Substitutions in an antibody Fv designed against a 4Fe-4S single cluster protein

Target, from the Terrabacteria group (possibly one domain of the protein): MSAGGTALHVDWTRCRGRGLCTELFAERLARDEWGYPIARDGSGTRDVPVLPGERDAAADAVAMCPLQALRLVER

Starting Fv: VH: QVQLVQSGPEVKKPGTSMKISCKASGFTFTVRVVQWVRQARGQRLEWIGWILISDGRTNYAQKFQERVTITRDMSTSTAYMELSSLRSEDTAVYYCAARTSLGPDKDYWGQGTLVTVSS VL: DIQMTQSPSSLSASVGDRVTITCRASQSIDIYLNWYQQKPGRAPKLLIYAADSLASGVPSRFSGSGSGTDFTLTISSLQPEDFATYYCQQLYEYPYTFGQGTKLEIK

Computed backbone of the complex, before any changes:
């Protein structure tokens, strides 16, 4: 098992602020004033921590992103 | 790798309903969304809607909103699409397509189901 | 709904030719565009996503370009197996509409 757990990685060079991920993973993500995903805990980083119970929502966001700007990573 | 197998062709009368199944096999735990698309003979592909496997949420094209229901049964790894109040212009091949959490740059398609609506 | 218009509707070309197919959106869709290949009697296959990104397993002779309203799919050296119909699809807003298709015939 990864010691760091699962994170949702946002590729900022590809993301265009559609915000679908914040609808699918609303527990962790919110939209900033430009529509881009940010972590609700205020971290605002490119790698958003994903708790075990949140993995389905994060995976849905990955699969549904029309620009494929999201990945699940293990740290 | 994921494979999608759809139910067989159907012939229906106007005003009735049809329901197509789309069964996933192979790495089914990775399937996150199933979409439905149709194609009438010689016509463009037409997007119908999608369902999220995790919680069953759906989004439908407005054109179909009043007549389409997309569902899934997680115990059998099967998605369904039902279209009611059929008309002759609903004659088409209906496809399901899946996206997975493994590789967002790849999708998987069912073989298609021909539905013919005639009096 | 966003209308997607492809041109040409059909074309014939020889093996080895460079082929270009275009797709125009009725409003800006940024880079929210996929290209698909469909062979007779078969389901579509994803070729290009995000306007210019090659899907897994797709030969490098395929490429995509464009943003906004005008998009191009290019096959740099046409092969016999490229006989198919090609569709663009916008993913900017629901419903995710397709172009009418471009049928590519090999001479």
């Amino acid at each position: 098992m990864s010691a760091g757990g699962t994170a949702l990685h946002v590729d900022w060079t590809r993301c265009r602020g559609r915000g679908l991920c914040t609808e699918l993973f609303a527990e962790r993500l919110a939209r900033d004033e430009w529509g881009y995903p940010i972590a609700r805990d205020g971290s605002g980083t490119r790698d958003v921590p994903v708790l075990p119970g949140e993995r389905d929502a994060a995976a849905d966001a990955v699969a549904m992103c029309p620009l494929q700007a999201l990945r699940l990573v293990e740290r | 790798q994921v494979q999608l197998v759809q139910s067989g062709p159907e012939v229906k009368k106007p005003g009735t309903s049809m329901k197509i199944s789309c069964k996933a096999s192979g790495f089914t735990f990775t399937v996150r969304v199933v979409q439905w698309v149709r194609q009438a003979r010689g016509q463009r592909l037409e997007w119908i809607g999608w369902i999220l496997i995790s919680d069953g949420r759906t989004n439908y094209a407005q054109k179909f909103q009043e007549r389409v229901t997309i569902t899934r049964d997680m115990s059998t790894s099967t998605a369904y699409m039902e279209l009611s109040s059929l008309r002759s212009e609903d004659t088409a091949v209906y496809y399901c397509a899946a996206r997975t959490s493994l590789g967002p740059d790849k999708d998987y398609w069912g073989q298609g189901t021909l539905v013919t609506v005639s009096s | 709904d966003i209308q997607m218009t492809q041109s040409p509707s059909s074309l014939s070309a020889s093996v080895g030719d460079r082929v270009t197919i275009t797709c125009r959106a009725s409003q800006s869709i940024d880079i929210y565009l996929n290209w698909y290949q469909q062979k007779p009697g078969r389901a579509p296959k994803l070729l290009i996503y995000a306007a210019d990104s090659l899907a897994s397993g797709v030969p490098s002779r395929f490429s995509g370009s464009g943003s906004g309203t005008d998009f191009t799919l290019t096959i740099s050296s046409l092969q016999p197996e490229d006989f198919a119909t090609y569709y663009c699809q916008q993913l900017y807003e629901y419903p995710y509409t397709f172009g009418q298709g471009t049928k590519l015939e090999i001479k």

The target site comprised helical residues L20, E23, L24, D56, A59, D60, A63 and M64, and loop residues R14, R16, R18, P66, L67 and Q68. The heavy chain mainly faced the acidic and hydrophobic helical surface, and the light chain the arginine-rich loops. Numbering is sequential along each chain and follows no antibody scheme. All structures and binding effects described here were predicted, not measured. Each mutant was compared with the parent sequence, meaning the best design up to that point.

1. Heavy-chain R32H + light-chain Y49G. In CDR-H1, R32 formed salt bridges with target D56 and D60, while framework Y49 lay against target Q68. Predicted binding was essentially unchanged, and the parent sequence was kept. H32 hydrogen-bonded to D60 and touched A59, which may have partly offset the lost salt bridges; G49 only grazed Q68.

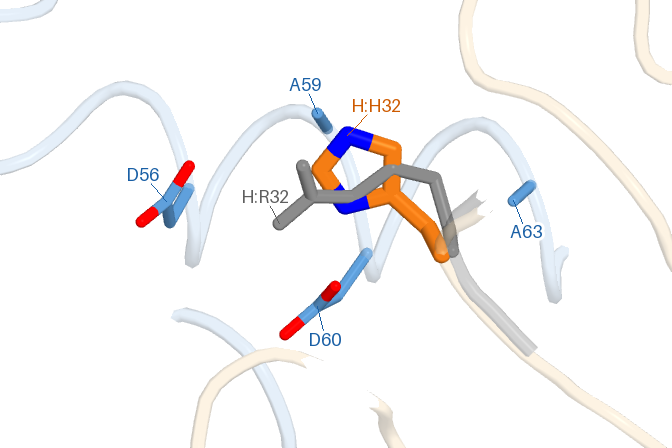
Heavy-chain R32H near target D56, A59, D60 and A63, with the old side chain gray, the new one orange and target residues blue. The close-ups each come from a single predicted structure, whose polar contacts are dashed; the discussion ignores those that don't recur across predictions.

2. Light-chain S53R + Y94K. S53 in CDR-L2 hydrogen-bonded to target R14, and Y94 in CDR-L3 brushed target R18 and L20. The mutant ranked worse and could not be placed reliably. Both substitutions added positive charge near target arginines, making repulsion a plausible cause.

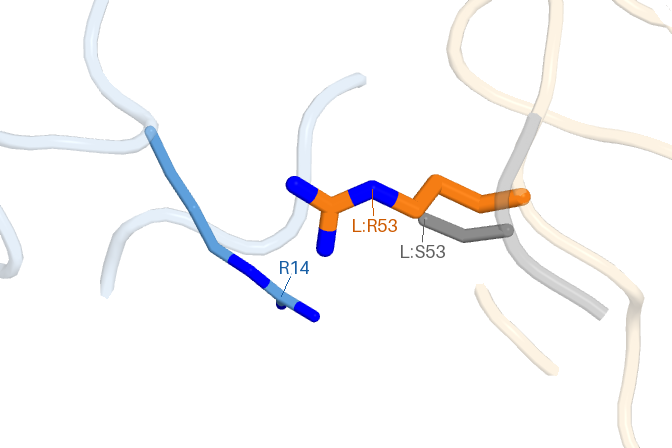
Light-chain S53R with target R14.

3. Heavy-chain L52W + light-chain Y32K. L52 in CDR-H2 contacted target D60 and M64; Y32 in CDR-L1 rested on target R16, R18, P66 and L67. Predicted affinity decreased sharply, and no dependable pose emerged. Tryptophan may have crowded the helix, or lysine may have been repelled by the arginines.

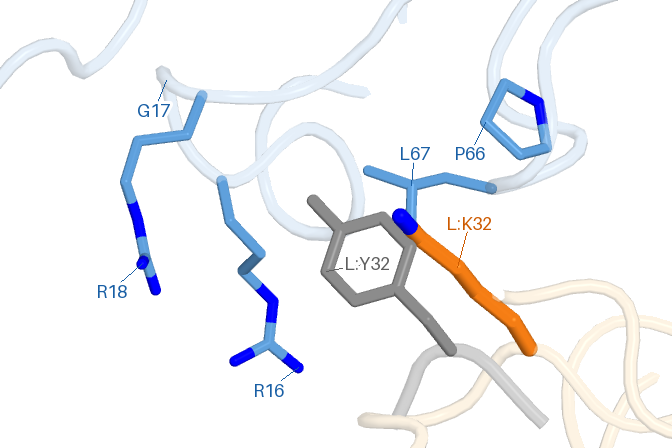
Light-chain Y32K among target R16, R18, P66 and L67.

4. Heavy-chain D105Y + light-chain L91F. The backbone of D105 in CDR-H3 hydrogen-bonded to target Q68. L91 in CDR-L3 packed against target P66, and its backbone bonded to target R18. The ranking hardly moved, so the parent sequence stood. Y105 lay against Q68, and F91 kept the R18 bond without the P66 contact. New packing may have balanced the losses, which included the contacts of heavy-chain P104 with Q68.

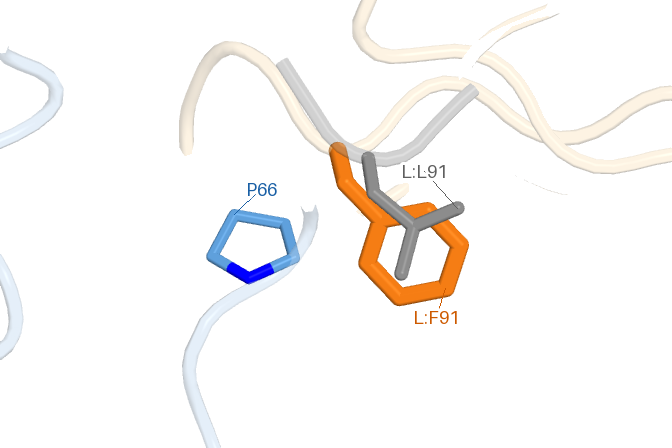
Light-chain L91F beside target P66.

5. Light-chain L91Y. This substitution alone replaced the leucine touching target P66 and R18. The mutant was predicted to bind more weakly, and its pose was uncertain. Since phenylalanine had been tolerated, albeit with a second substitution, the added hydroxyl may have been the difficulty.

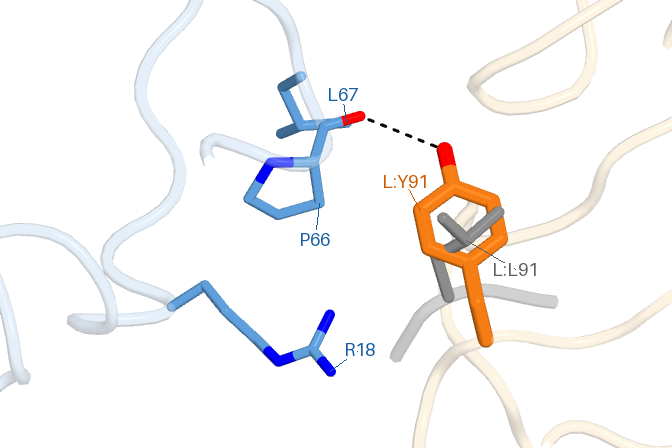
Light-chain L91Y near target R18, P66 and L67.

6. Heavy-chain V33A. V33 in CDR-H1 sat against target M64. The modelled interface improved, and this mutant became the parent sequence. A33 still touched M64, heavy-chain R99 now reached it too, and the light-chain Y92 backbone bonded to target R18. The smaller side chain probably let M64 settle among its neighbours.

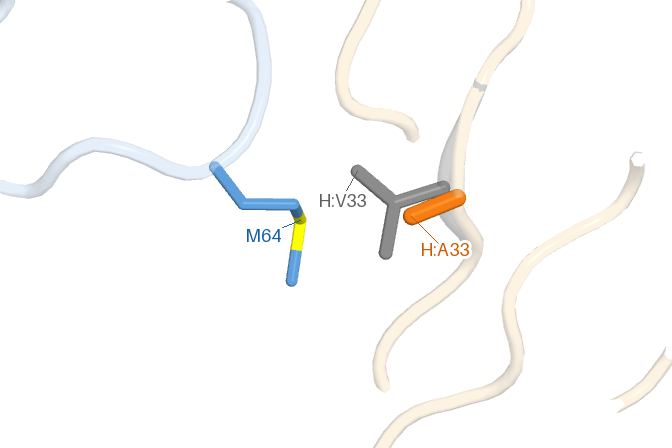
Heavy-chain V33A beside target M64.

7. Heavy-chain R99S + K106Y. Within CDR-H3, R99 contacted target A63 and M64 and bonded to the A63 backbone, whereas K106 had no persistent target contact. Predicted affinity increased, and both substitutions were carried forward. S99 made only faint contact and Y106 none that lasted. Elsewhere, heavy-chain W50 met target L24, and heavy-chain N59 and light-chain Y94 hydrogen-bonded to target E23. This suggested a small repositioning, attributable to neither substitution alone.

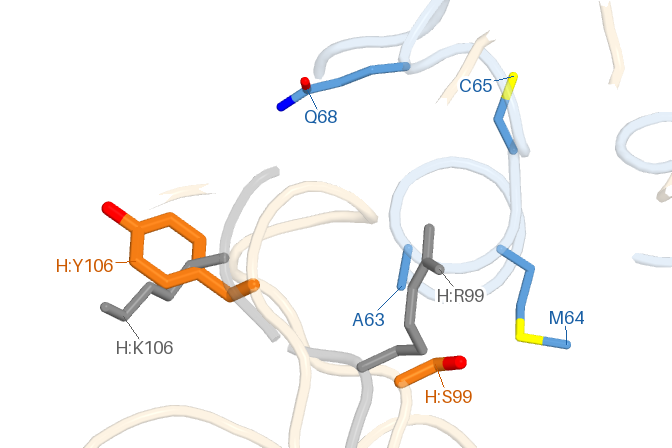
Heavy-chain R99S + K106Y with target A63, M64 and Q68.

8. Heavy-chain T100S. T100 in CDR-H3 lay just within reach of target A63. The mutant ranked level with the parent sequence and was not adopted. S100 was equally peripheral, so the methyl group seemed dispensable. Heavy-chain contacts with target E23 and L24 lapsed without evident cost.

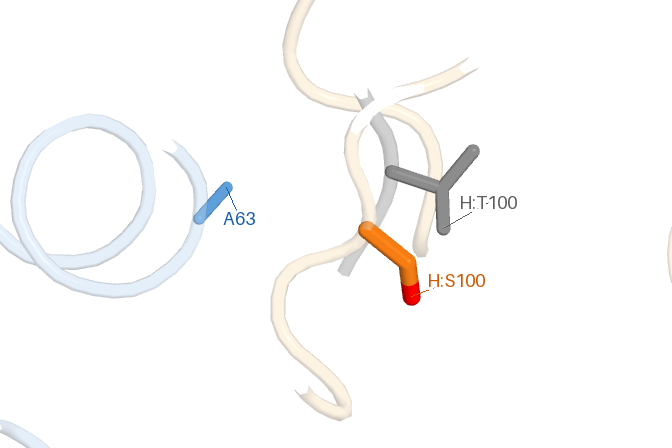
Heavy-chain T100S near target A63.

9. Light-chain S53F + L91A. S53 now only skimmed target R14, while L91 still met target P66 and R18. Predicted binding was weaker. F53 packed against R14, and A91 kept the backbone bond to R18 but no longer reached P66. The missing hydrophobic contact may have contributed, although its effect was not isolated.

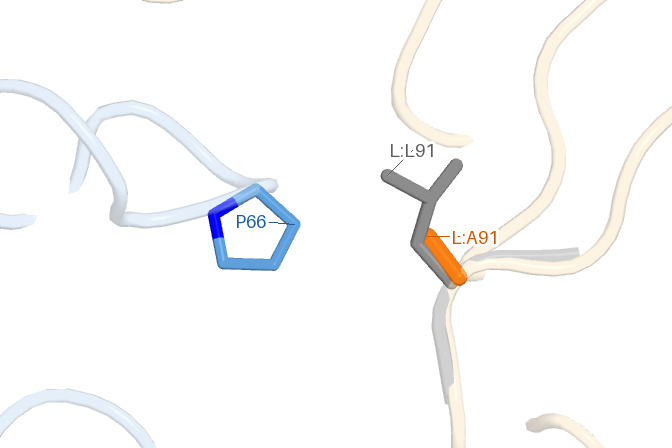
Light-chain L91A beside target P66.

10. Heavy-chain W50R + S54I. In CDR-H2, W50 covered target L24 and M64, and S54 touched target D56 and hydrogen-bonded to D60. The mutant ranked far worse, with no trustworthy model of the complex. Either mismatch could have been responsible: a charge on a hydrophobic patch, or a nonpolar side chain facing aspartates.

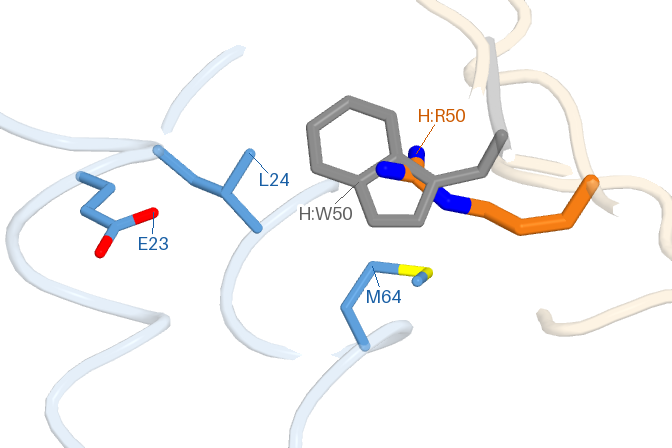
Heavy-chain W50R with target E23, L24 and M64.

11. Light-chain L91Y. The substitution was repeated in the current parent sequence, where L91 retained its contacts with target P66 and R18. Predicted affinity decreased greatly. Y91 kept both and added a hydrogen bond to the P66 backbone, but light-chain Y32, A50 and Y96 lost packing with target R16, L67 and R18, respectively. Accommodating the hydroxyl apparently disturbed the surrounding fit.

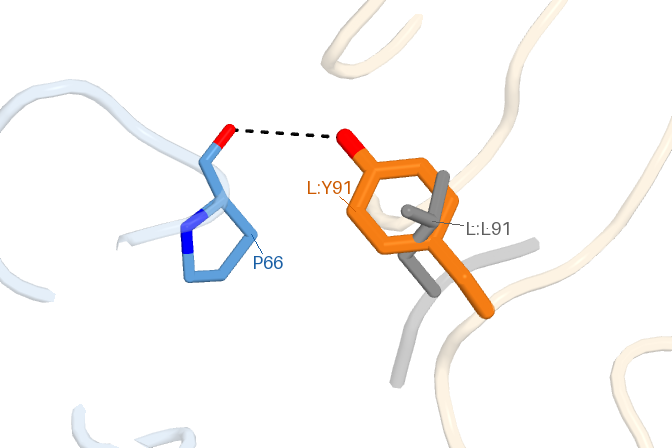
Light-chain L91Y against target P66.

12. Light-chain Y32V + Y96D. Y32 spanned target R16, R18, P66 and L67 and bonded to the R18 backbone; Y96 in CDR-L3 packed against and hydrogen-bonded to R18. The mutant was predicted to bind more tightly and became the parent sequence. V32 touched only P66 and L67, and D96 had no stable contact, so contacts did not explain the gain. Reduced crowding or longer-range attraction to the arginines may have helped.

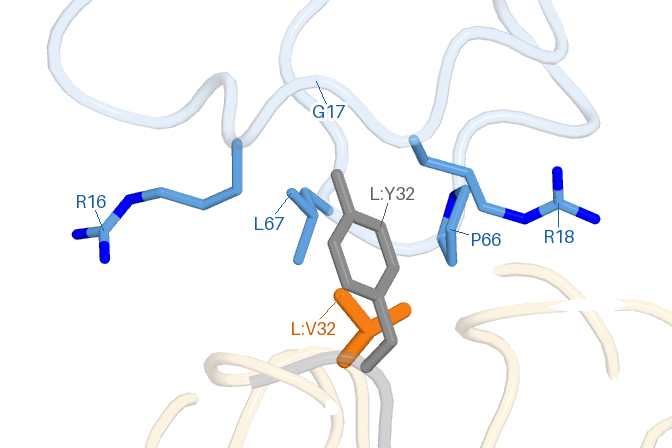
Light-chain Y32V among target R16, R18, P66 and L67.

13. Light-chain D30S + L91E. D30 in CDR-L1 formed a salt bridge with target R16, and L91 adjoined target P66 and R18. The modelled interface deteriorated. S30 scarcely reached R16, while E91 preserved the leucine's contacts but gained no salt bridge. The lost ion pair, a charge against proline, or both could account for this.

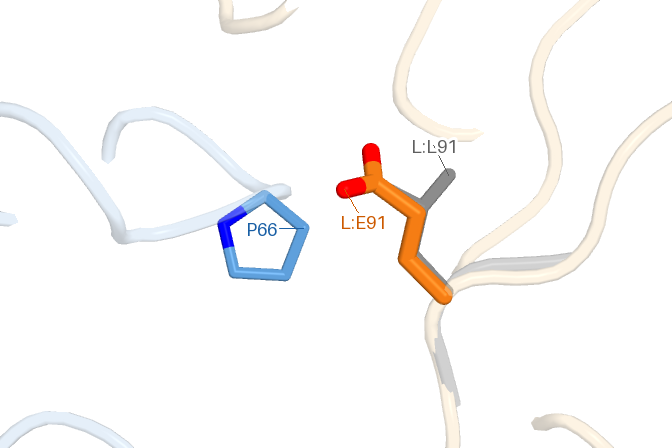
Light-chain L91E beside target P66.

14. Heavy-chain A33D + light-chain L91D. These positions packed against target M64 and P66, respectively. Predicted binding was much weaker, and the pose was unresolved. Each substitution set a carboxylate against a nonpolar surface, where shedding water was probably costly.

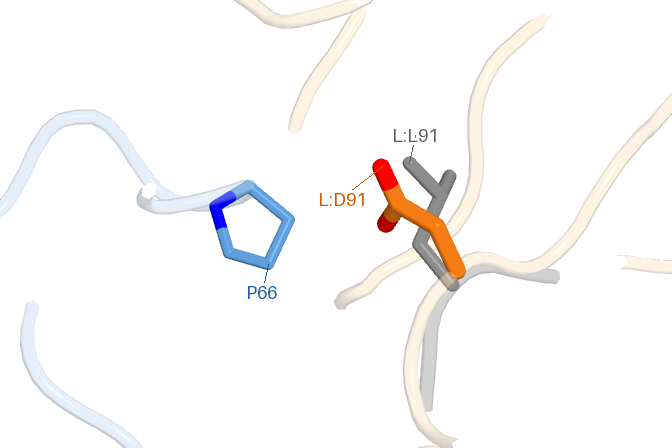
Light-chain L91D near target P66, with the mutant overlaid on the earlier design's pose.

15. Heavy-chain R32V. R32 paired with target D56 and D60, bonded to the D56 backbone and lay along A59 and A63. Predicted affinity decreased steeply. V32 merely touched D60 and A63, presumably leaving the aspartates short of a polar partner.

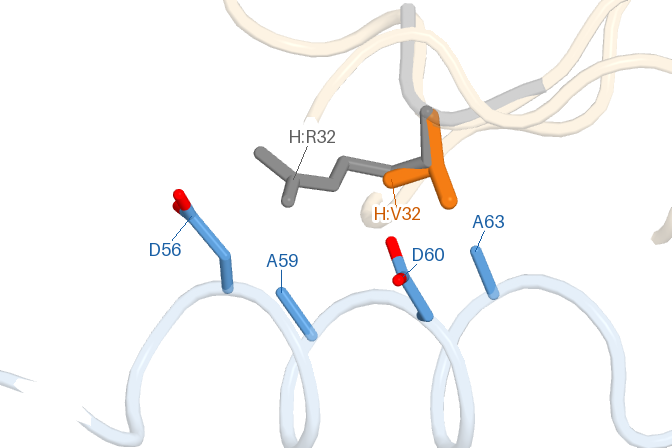
Heavy-chain R32V facing target D56, A59, D60 and A63.

16. Heavy-chain W50I + light-chain A50F. W50 bridged target L24 and M64, and A50 in CDR-L2 abutted target L67. The mutant ranked much worse, and its placement was unreliable. Both positions stayed hydrophobic, which pointed to shape: isoleucine may have left a gap, or phenylalanine may have lacked room.

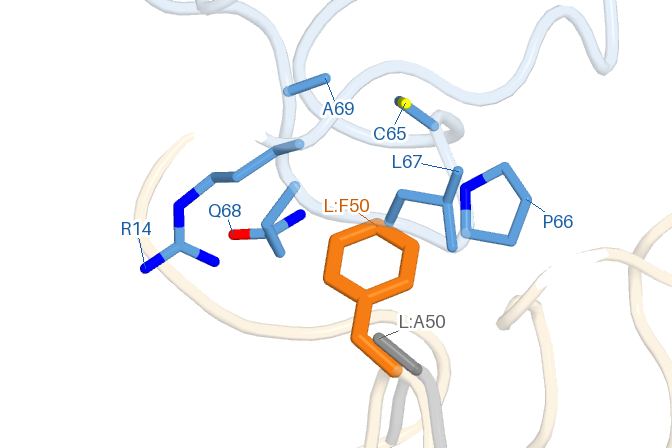
Light-chain A50F near target R14, P66, L67 and Q68, with the mutant overlaid on the earlier design's pose.

17. Heavy-chain R32N. The arginine bridging target D56 and D60 was again replaced. The mutant was predicted to bind more weakly, though the drop was smaller than with valine. N32 touched target A63 and, like histidine earlier, hydrogen-bonded to D60. That bond probably compensated only partly for the lost charge and reach.

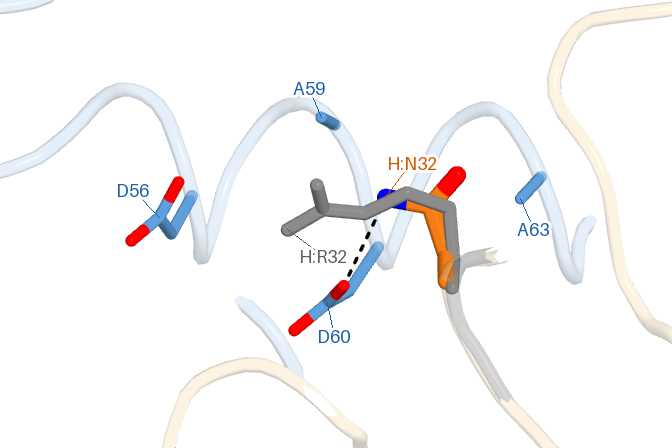
Heavy-chain R32N facing target D56, A59, D60 and A63.

18. Heavy-chain G103S. G103 in CDR-H3 made glancing contact with target A63 and Q68. Predicted affinity held steady, and the parent sequence was retained. S103 only brushed Q68, consistent with a position at the interface edge.

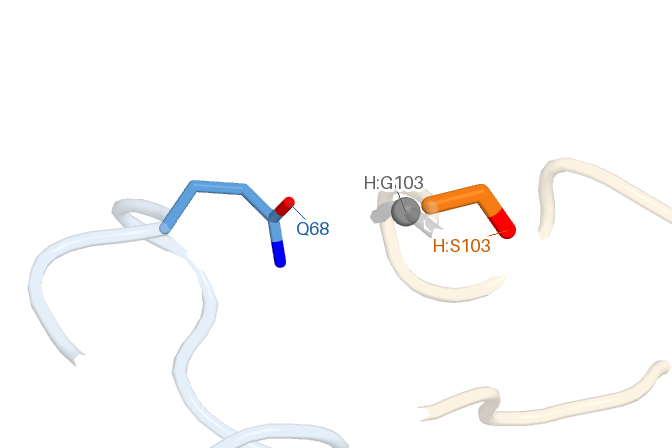
Heavy-chain G103S near target Q68.

The best design came from mutant 12 and carried heavy-chain V33A + R99S + K106Y and light-chain Y32V + Y96D. It ranked far better than the starting Fv, and its interface was modelled with confidence.

Final Fv: VH: QVQLVQSGPEVKKPGTSMKISCKASGFTFTVRAVQWVRQARGQRLEWIGWILISDGRTNYAQKFQERVTITRDMSTSTAYMELSSLRSEDTAVYYCAASTSLGPDYDYWGQGTLVTVSS VL: DIQMTQSPSSLSASVGDRVTITCRASQSIDIVLNWYQQKPGRAPKLLIYAADSLASGVPSRFSGSGSGTDFTLTISSLQPEDFATYYCQQLYEYPDTFGQGTKLEIK

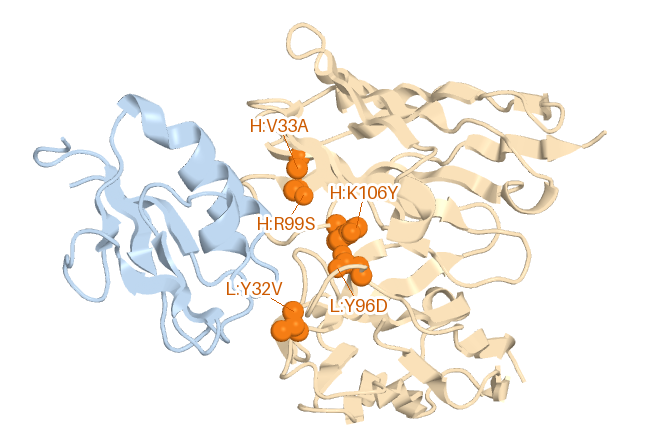
The final complex, with the target pale blue, the binder pale orange and side chains differing from the start as orange spheres.

Against target D56 and D60, the predictions favored a hydrogen-bond donor at heavy-chain 32, with arginine retained and histidine tolerated in a double mutant. Against target M64 and L24, they favored alanine over valine at heavy-chain 33, alongside W50, L52 and the hydroxyl of S54 facing D60. On the target loops, the preferred arrangement placed light-chain D30 against R16, compact V32 and A50 against L67, and hydrophobic L91 against P66, with backbone bonds to R18. Much of this rested on paired substitutions, leaving individual contributions uncertain.

The predictions disfavored valine or asparagine at heavy-chain 32 and tyrosine at light-chain 91. Less directly, they argued against positive charge near the target arginines, charged side chains on M64 or P66, and replacing heavy-chain W50. In these models, better fit often came with smaller side chains, and an extra hydrogen bond did not ensure a better rank.